Nanobody variants against thioredoxin

Target, thioredoxin: MSATIKVTDETWDAEVIQSSEPVLVDFWAEWCPPCVRIAPVLEALAGEYAGKAKIVKLNTDENPALAQKFKVMSIPVLMLFKDGQPVDSLVGAHPKPAITGMLNKAL

Starting nanobody, numbered sequentially: EVQLVESGGGVVQPGGSLRLSCAASGFTFSINPGYWYRQAAGIERELIASITSGGRAYYVDSVKGRFTISRDNSENTMYLQMNSLRAEDTGLYYCATPEDRGDYYEKVWGQGTLVTVSS

Folding the sequences together gives this model.
């Protein structure tokens, strides 16, 4: 069972906007090697941050309207949401300490 | 270096048709997705259609059923067939594709081709 949650246009409001926890959204696509490269790190972090922060994945090929709404022009992008609003982001495949640093500031 | 050149824009009456072309160099559409955006005066560019590397197309509601995105891998060219054009379709049309930047991919754009729909 995957610790990261797949989100789509249909589930976005419930999983990200209405979440009581901070939500880290991974904007990714299957053809994107750096996106694939960070996936195991995000899976591990989703388990590590259970109850503290939610980590979700949004496939930009499958959900282009959401990618447009948040002006995602590069992938991967890790965008941190708190109280339904974007509060921080990282562009590109970053090592685990950069990602945990961003998450920990929002807890 | 990825370069994209749009062509096929022009002036057309409501109800007319146009076919836009996006010729690519430094990259092939058979590997990466392609996108069409449009920009009306005073408005941000909006995504109107996309096509995945596997050929699956997406359209925004305002163009669905009227526009068709496609590509010809032998010509390394992406197309936008626009039918039943309306005045609200007037704008500058851009194609785009992701370019490899190492640790990320970033959309790159052509210069645009102008479509004017007026009587």
């Amino acid at each position: 069972m995957s610790a990261t949650i797949k989100v789509t246009d249909e589930t976005w409001d419930a999983e990200v906007i209405q979440s009581s926890e901070p939500v880290l959204v991974d904007f990714w696509a299957e053809w994107c090697p750096p996106c694939v490269r960070i996936a195991p790190v995000l899976e591990a972090l989703a388990g590590e941050y259970a109850g503290k922060a939610k980590i979700v994945k949004l496939n930009t090929d499958e959900n282009p309207a959401l990618a447009q709404k948040f002006k995602v022009m590069s992938i991967p992008v890790l965008m941190l949401f708190k109280d339904g609003q974007p509060v921080d982001s990282l562009v590109g495949a970053h090592p685990k300490p950069a990602i945990t640093g961003m998450l920990n500031k929002a807890l | 270096e990825v370069q994209l050149v749009e062509s096929g824009g022009g002036v057309v009456q409501p109800g007319g048709s146009l076919r836009l072309s996006c010729a690519a160099s430094g990259f092939t559409f058979s590997i990466n997705p392609g996108y069409w955006y449009r920009q009306a005066a005073g408005i941000e560019r909006e995504l109107i259609a996309s096509i995945t590397s596997g050929g699956r197309a997406y359209y925004v509601d305002s163009v669905k059923g009227r526009f068709t995105i496609s590509r010809d891998n032998s010509e390394n060219t992406m197309y936008l067939q626009m039918n039943s054009l309306r005045a609200e379709d007037t704008g500058l049309y851009y194609c785009a594709t992701p370019e490899d930047r190492g640790d990320y991919y970033e959309k790159v754009w052509g210069q645009g081709t102008l479509v004017t729909v007026s009587s």

All structures and binding effects here are computed, not measured, and may be mistaken.

1. The starting nanobody is the first template, the best design so far. Its CDR3 residue E106 grazes target M73 and S74. What is the call on E106->W: keep, cut or indifferent? Prediction: cut; binding is expected to worsen greatly. The variant has no reliable modelled pose. A bulky indole may not fit between binder Y105 and K107, which both hydrogen-bond to the target's backbone.

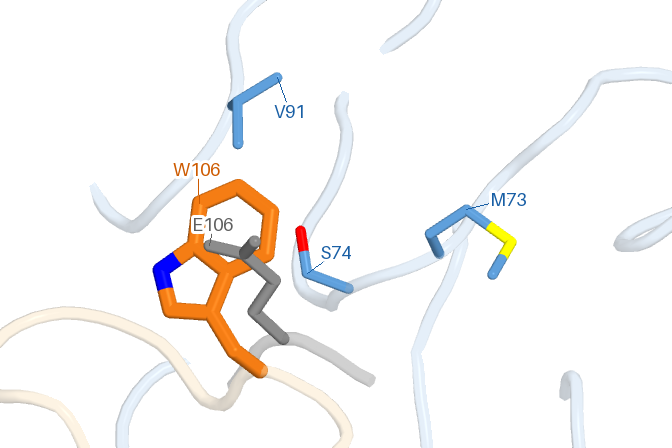
E106->W near target M73, S74 and V91, with the old side chain gray, the new one orange and target residues blue. Each close-up shows one of several predicted models, with close polar atoms joined by dashes; the discussion ignores those that don't recur across predictions.

2. Binder R56, in CDR2, lightly touches target D61 and E62. Would the R56->Y variant be preferred over the template? Prediction: no, the template is computed to bind far better. The variant cannot be placed with confidence. Losing a positive charge beside two acidic residues may cost more than the light contact suggests.

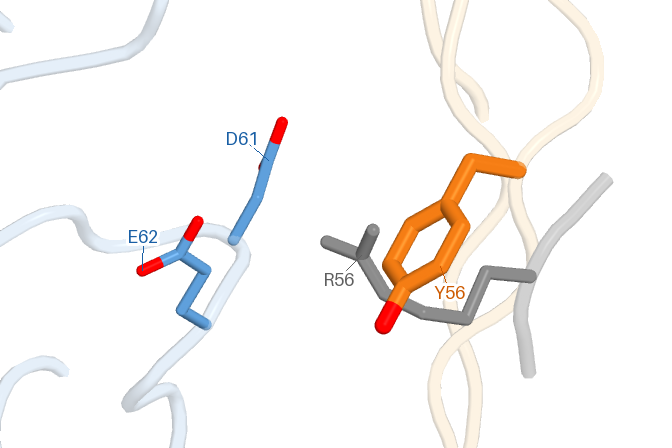
R56->Y beside target D61 and E62.

3. Binder Y58 in CDR2 rests on target P64, and binder Y104 in CDR3 on target V91. How would Y58->I/Y104->I change engagement? Prediction: it weakens engagement. The new contacts are uncertain. Branched isoleucine may cover these nonpolar spots less well than a flat ring, though neither replacement can be blamed alone.

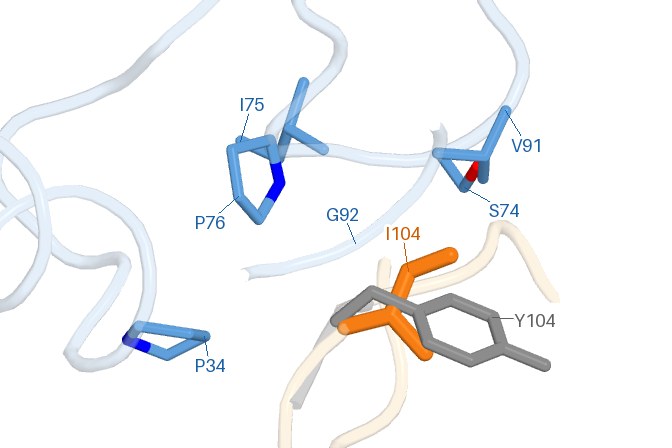
Y104->I among target P34, P76, V91 and G92.

4. Binder Y35 in CDR1 brushes target W31 and D61, while binder S50 in CDR2 just reaches target P64. Would ordering Y35->R/S50->T give a better binder? Prediction: no, a far worse one. No dependable pose emerges. A new charge or an extra methyl group may be hard to accommodate so near the target.

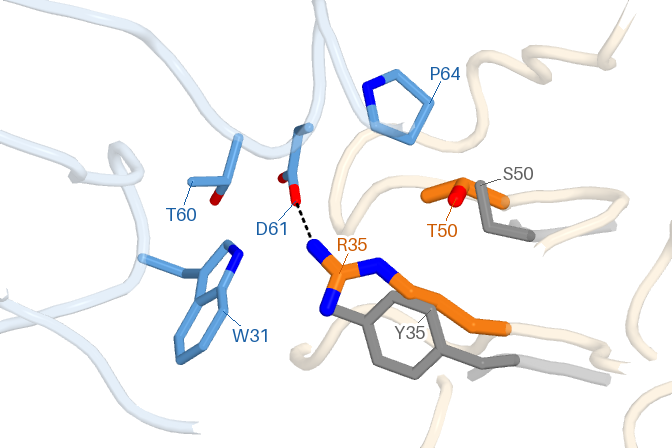
Y35->R/S50->T with target W31, D61 and P64.

5. Binder Y58 lies against target P64. With Y58->F, is binding tightened or loosened? Prediction: seemingly neither, and the template stays. Phenylalanine rests on the same proline, suggesting that the ring makes this contact and the hydroxyl adds little.

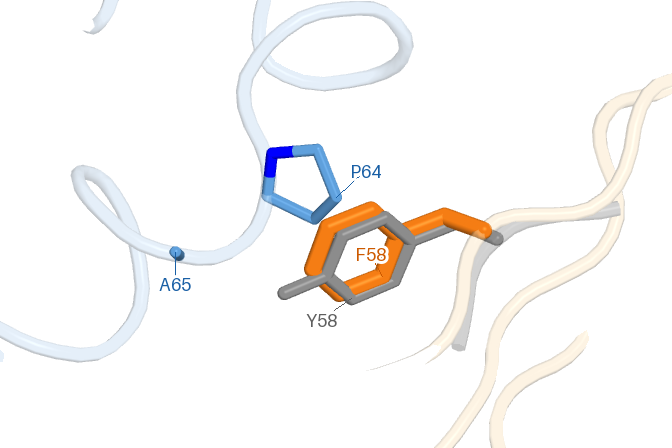
Y58->F beside target P64 and A65.

6. Binder G102, in CDR3, skims target P34 and R37. Is the G102->W variant a poorer binder than the template? Prediction: yes, much poorer. Its position on the target is unresolved. The loop may need glycine's small size or backbone freedom to present the residues that follow.

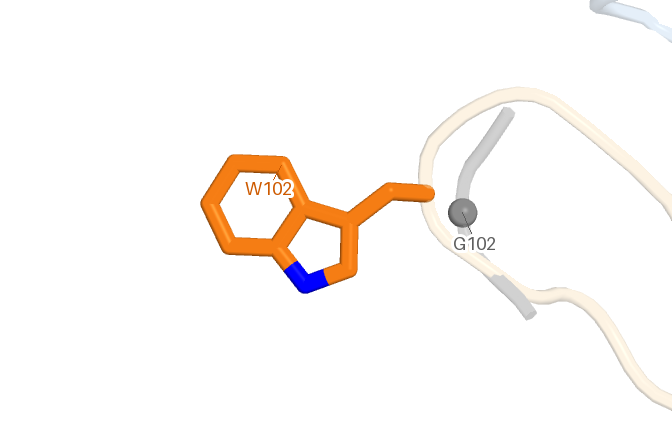
G102->W, with no target residue close enough to be drawn.

7. In CDR3, binder P98 rests on target W31. Binder Y105 covers target W31, C32, P33 and P34 and forms a backbone hydrogen bond with target I75. Is P98->M/Y105->L a keep, a cut or indifferent? Prediction: indifferent; modelled binding is flat, so the template stays. Binder M98 additionally reaches target S74 and I75, and binder K107 settles against target M73. Binder L105 keeps the backbone bond but loses target P33. A gain and a loss may be cancelling.

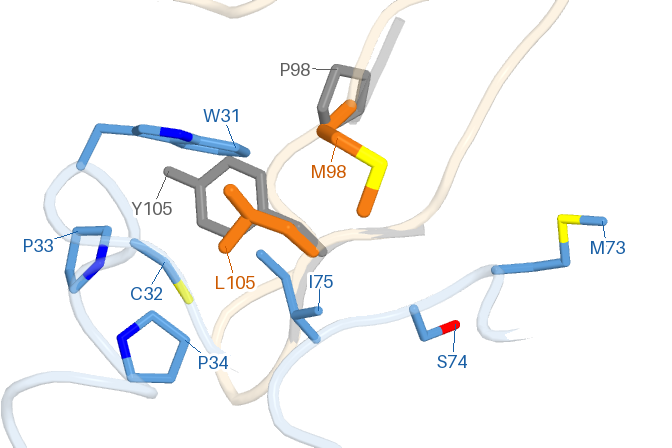
P98->M/Y105->L with target W31, P33, P34, S74 and I75.

8. Binder P33, in CDR1, sits against target W31. Would P33->F be preferred over the template? Prediction: no, the template is expected to bind far better. The variant finds no trustworthy pose. Proline's compact ring probably suits the indole and shapes the loop in a way phenylalanine cannot.

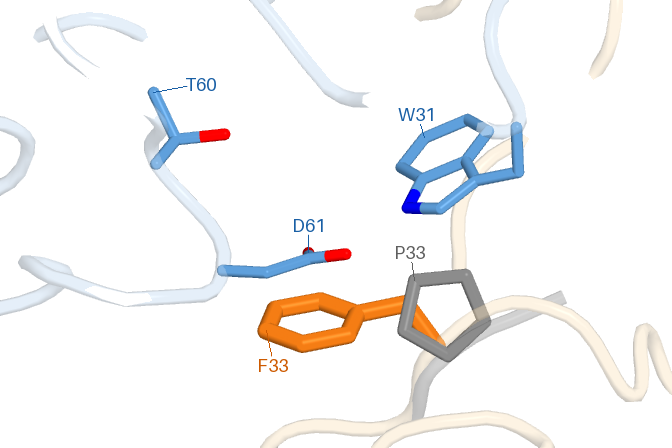
Binder P33->F near target W31, T60 and D61.

9. Binder T52 in CDR2 leans on target D61, and binder G102 grazes target P34 and R37. How would T52->Y/G102->Y change engagement? Prediction: it weakens engagement greatly. No new contacts can be assigned reliably. Either large ring could crowd a place that held a small residue.

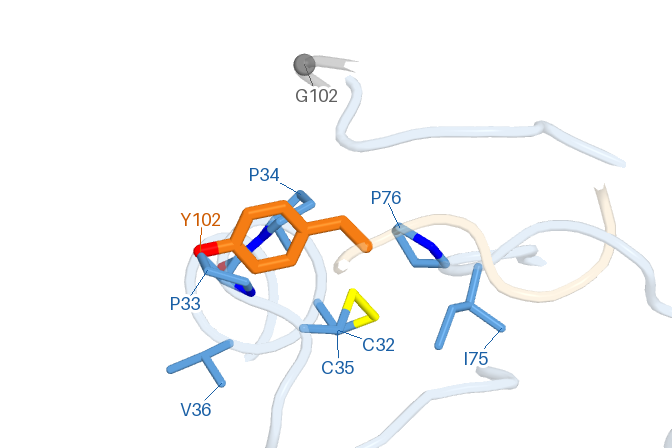
G102->Y, laid onto the template's pose, near target C32, P33, P34 and I75.

10. Binder E106 makes only faint contact with target M73 and S74. Would ordering E106->V give a better binder? Prediction: no, a worse one. The pose is uncertain, so contacts offer no explanation. Together with step 1, this suggests that the position takes poorly to hydrophobic side chains.

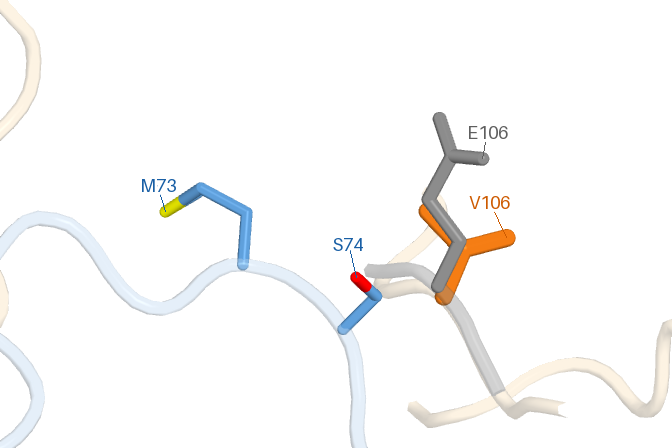
E106->V beside target M73 and S74.

11. Binder P98 packs only against target W31. With P98->F, is binding tightened or loosened? Prediction: greatly tightened, by the look of it, and this variant becomes the template. Binder F98 spans target W31, S74 and I75, while binder K107 gains packing against target M73. The larger ring probably fills a mostly nonpolar gap between two target loops.

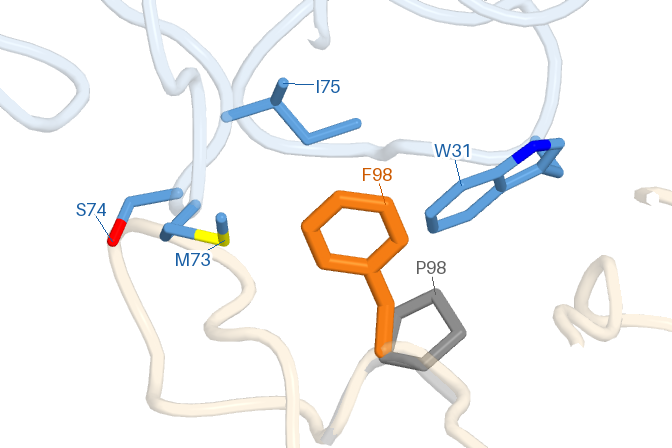
P98->F with target W31, M73, S74 and I75.

12. Binder I31, in CDR1, brushes target W31, and binder Y58 rests on target P64. Is I31->H/Y58->V a poorer binder than the template? Prediction: yes, a poorer one. Both positions keep their contacts, which leaves the drop unexplained. A preference for a ring at 58 would fit steps 3 and 5, but the histidine could also be responsible.

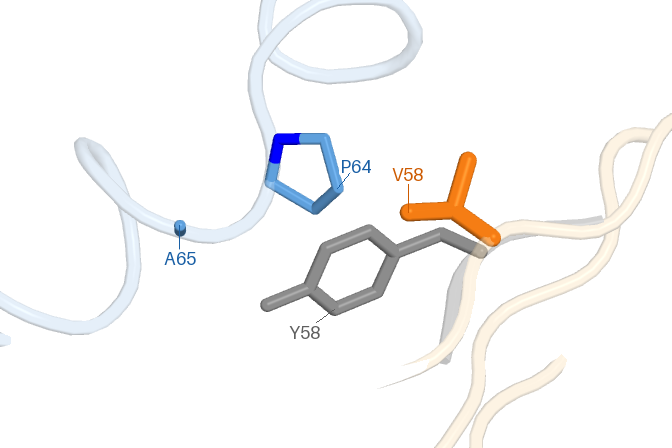
Y58->V beside target P64 and A65.

13. Binder G102 skims target P34 and R37, while binder Y105 covers target W31 through P34 and bonds to the backbone of target I75. What is the call on G102->P/Y105->M: keep, cut or indifferent? Prediction: cut; computed binding is far worse. Binder P102 grazes only target R37. Binder M105 keeps the backbone bond and lies against target W31, C32 and I75, but leaves both target prolines. Binder Y104 also loses target V91. A stiffened loop, the missing ring, or both may disturb CDR3.

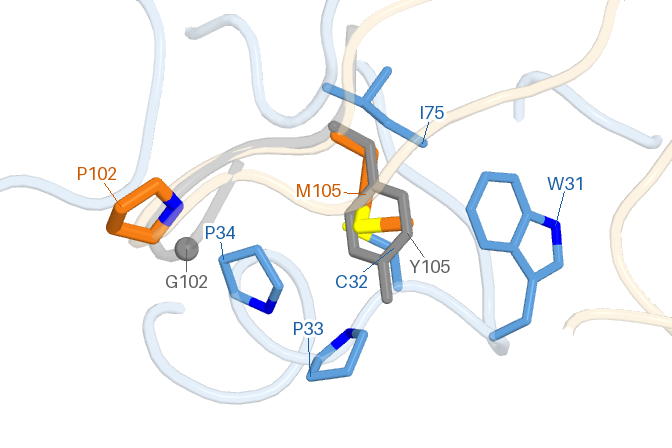
G102->P/Y105->M with target W31, C32, P33, P34 and I75.

14. Binder T52 leans on target D61, and binder F98 on target W31, S74 and I75. Would T52->I/F98->L be preferred over the template? Prediction: no; neither is expected to bind better, and the template stays. Binder I52 still meets target D61, and binder L98 holds target W31 and I75 without S74. Leucine seems to supply enough nonpolar bulk, unless the isoleucine masks a loss.

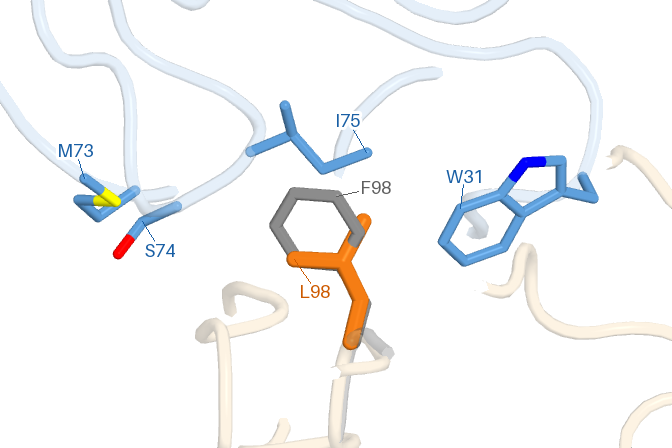
F98->L with target W31, M73, S74 and I75.

15. Binder N32 in CDR1 has no lasting target contact, and binder S53 in CDR2 just reaches target W31. How would N32->F/S53->G change engagement? Prediction: it strengthens engagement, and both replacements enter the template. Binder F32 now lies against target W31, binder G53 makes no consistent contact, and binder Y58 extends to target A65. Added aromatic packing on the tryptophan is a plausible cause, although the glycine's share cannot be separated.

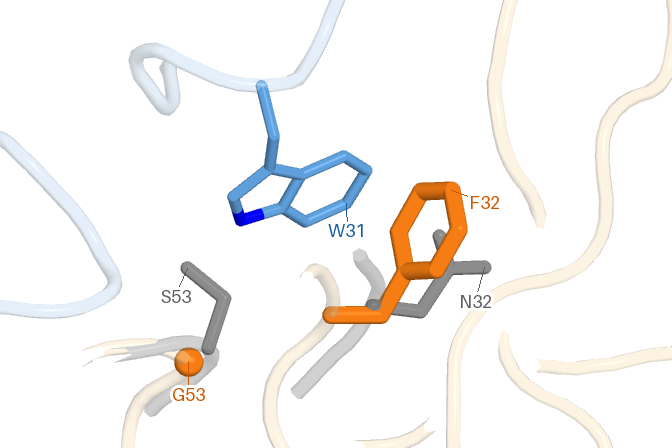
N32->F/S53->G near target W31.

16. Binder G102 lightly touches target P34 and R37, as binder E106 does target M73 and S74. Would ordering G102->Y/E106->D give a better binder? Prediction: no, a worse one. Binder Y102 still only grazes its neighbours, binder D106 hydrogen-bonds to target S74, and binder I31 closes onto target W31. These gains do not explain the decline. Every variant lacking glycine at 102 has fared worse, so loop strain is one possibility.

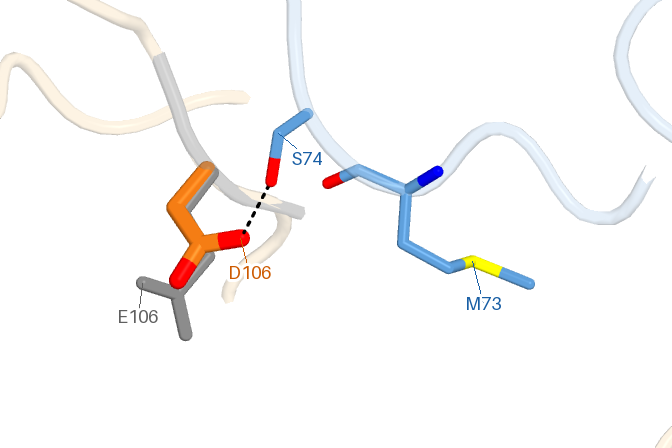
E106->D beside target M73 and S74.

17. In CDR1, binder F32 rests on target W31, while binder G34 has no regular target contact. With F32->Y/G34->M, is binding tightened or loosened? Prediction: tightened, by the look of it, and the pair joins the template. Binder Y32 stays on target W31 and binder M34 gains no steady partner, so the contacts leave the improvement unexplained. Methionine might brace the loop from within, or the hydroxyl might suit a partly exposed ring.

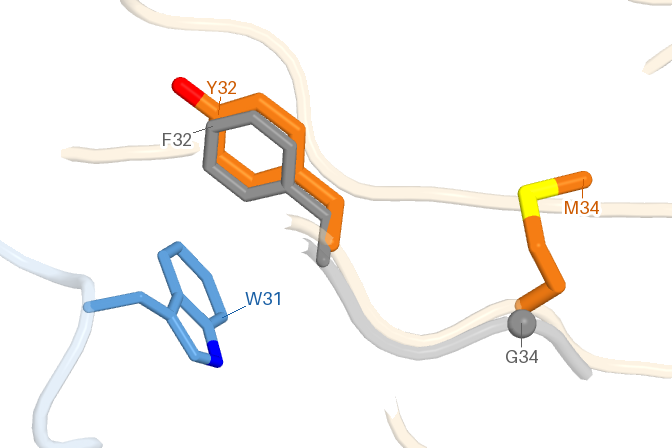
F32->Y/G34->M near target W31.

18. Binder T52 meets target D61. In CDR3, binder D103 forms a salt bridge with target R37 and a backbone hydrogen bond with target A93. Is T52->K/D103->Y a poorer binder than the template? Prediction: yes, a poorer one. Binder K52 stays on target D61, and both it and binder R56 form salt bridges with target E62. Binder Y103 keeps the backbone bond and rests on target G92, but the bridge to target R37 is gone. That loss may outweigh the new charge pairs, though the lysine could carry its own cost.

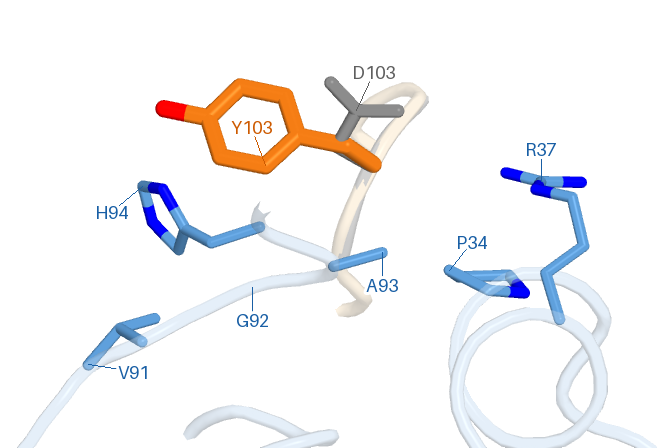
D103->Y with target R37, G92 and A93.

19. In the current template, binder I31 packs against target W31, and binder F98 against target W31 and S74. Is I31->K/F98->Q a keep, a cut or indifferent? Prediction: cut; modelled binding worsens. Binder K31 only brushes target W31, and binder Q98 keeps that contact but loses target S74. Polar side chains probably make a poorer surround for the indole, though the two effects are not separated.

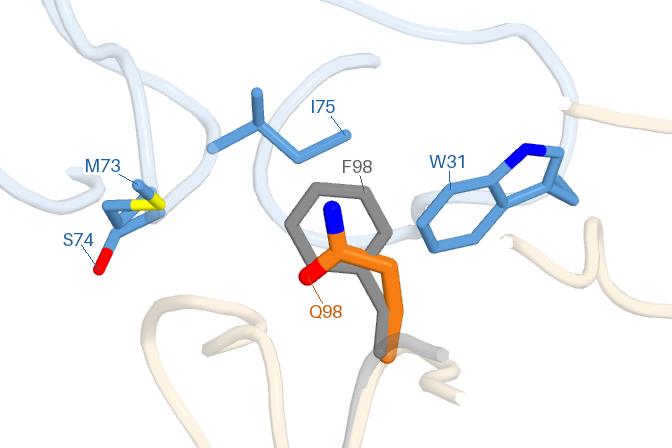
F98->Q with target W31, M73, S74 and I75.

The best design overall comes from step 17 and carries N32->Y/G34->M/S53->G/P98->F. It has a confidently modelled interface and is predicted to bind far better than the start.

Final nanobody: EVQLVESGGGVVQPGGSLRLSCAASGFTFSIYPMYWYRQAAGIERELIASITGGGRAYYVDSVKGRFTISRDNSENTMYLQMNSLRAEDTGLYYCATFEDRGDYYEKVWGQGTLVTVSS

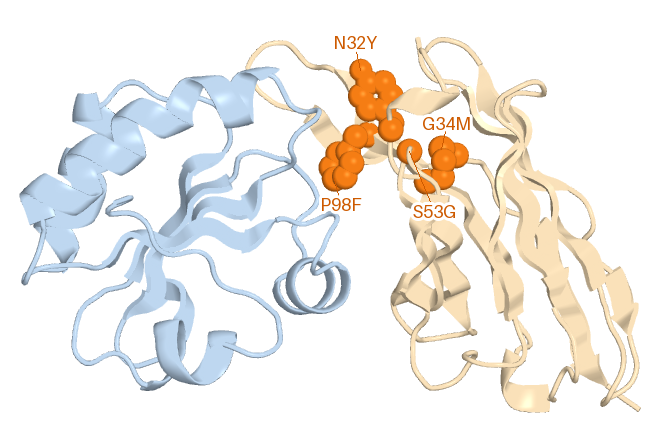
The whole final complex, with the target pale blue, the binder pale orange and the side chains that differ from the start as orange spheres.

The predictions favor a binder that surrounds target W31 with nonpolar and aromatic side chains, here binder I31, Y32, P33, F98 and Y105. The clearest gain comes from a large hydrophobic residue at binder 98 that also reaches toward target S74; phenylalanine serves, and leucine may too. Binder M34 and G53 belong to favored pairs, but their separate value is unknown.

The favored designs hold CDR3 through backbone hydrogen bonds from binder D103, Y105 and K107 to target A93, I75 and M73, respectively. They keep an acid at binder 103 for target R37, a ring at binder 104 for target V91, a ring at binder 58 for target P64, and arginine at binder 56 near target D61 and E62. Binder T52 rests on target D61. From the binder's framework, E44 pairs with target K71, L47 covers target P64 and Q68, and W109 meets target M73.

The predictions argue against replacing binder G102, putting a bulky ring at binder 33, or making binder 106 hydrophobic. With less certainty, because the changes come in pairs, they also disfavor branched aliphatic residues at binder 58 and polar ones at binder 31 and 98. Light contact does not make a position free to change: single replacements at binder R56, G102 and E106 each bring a large predicted loss.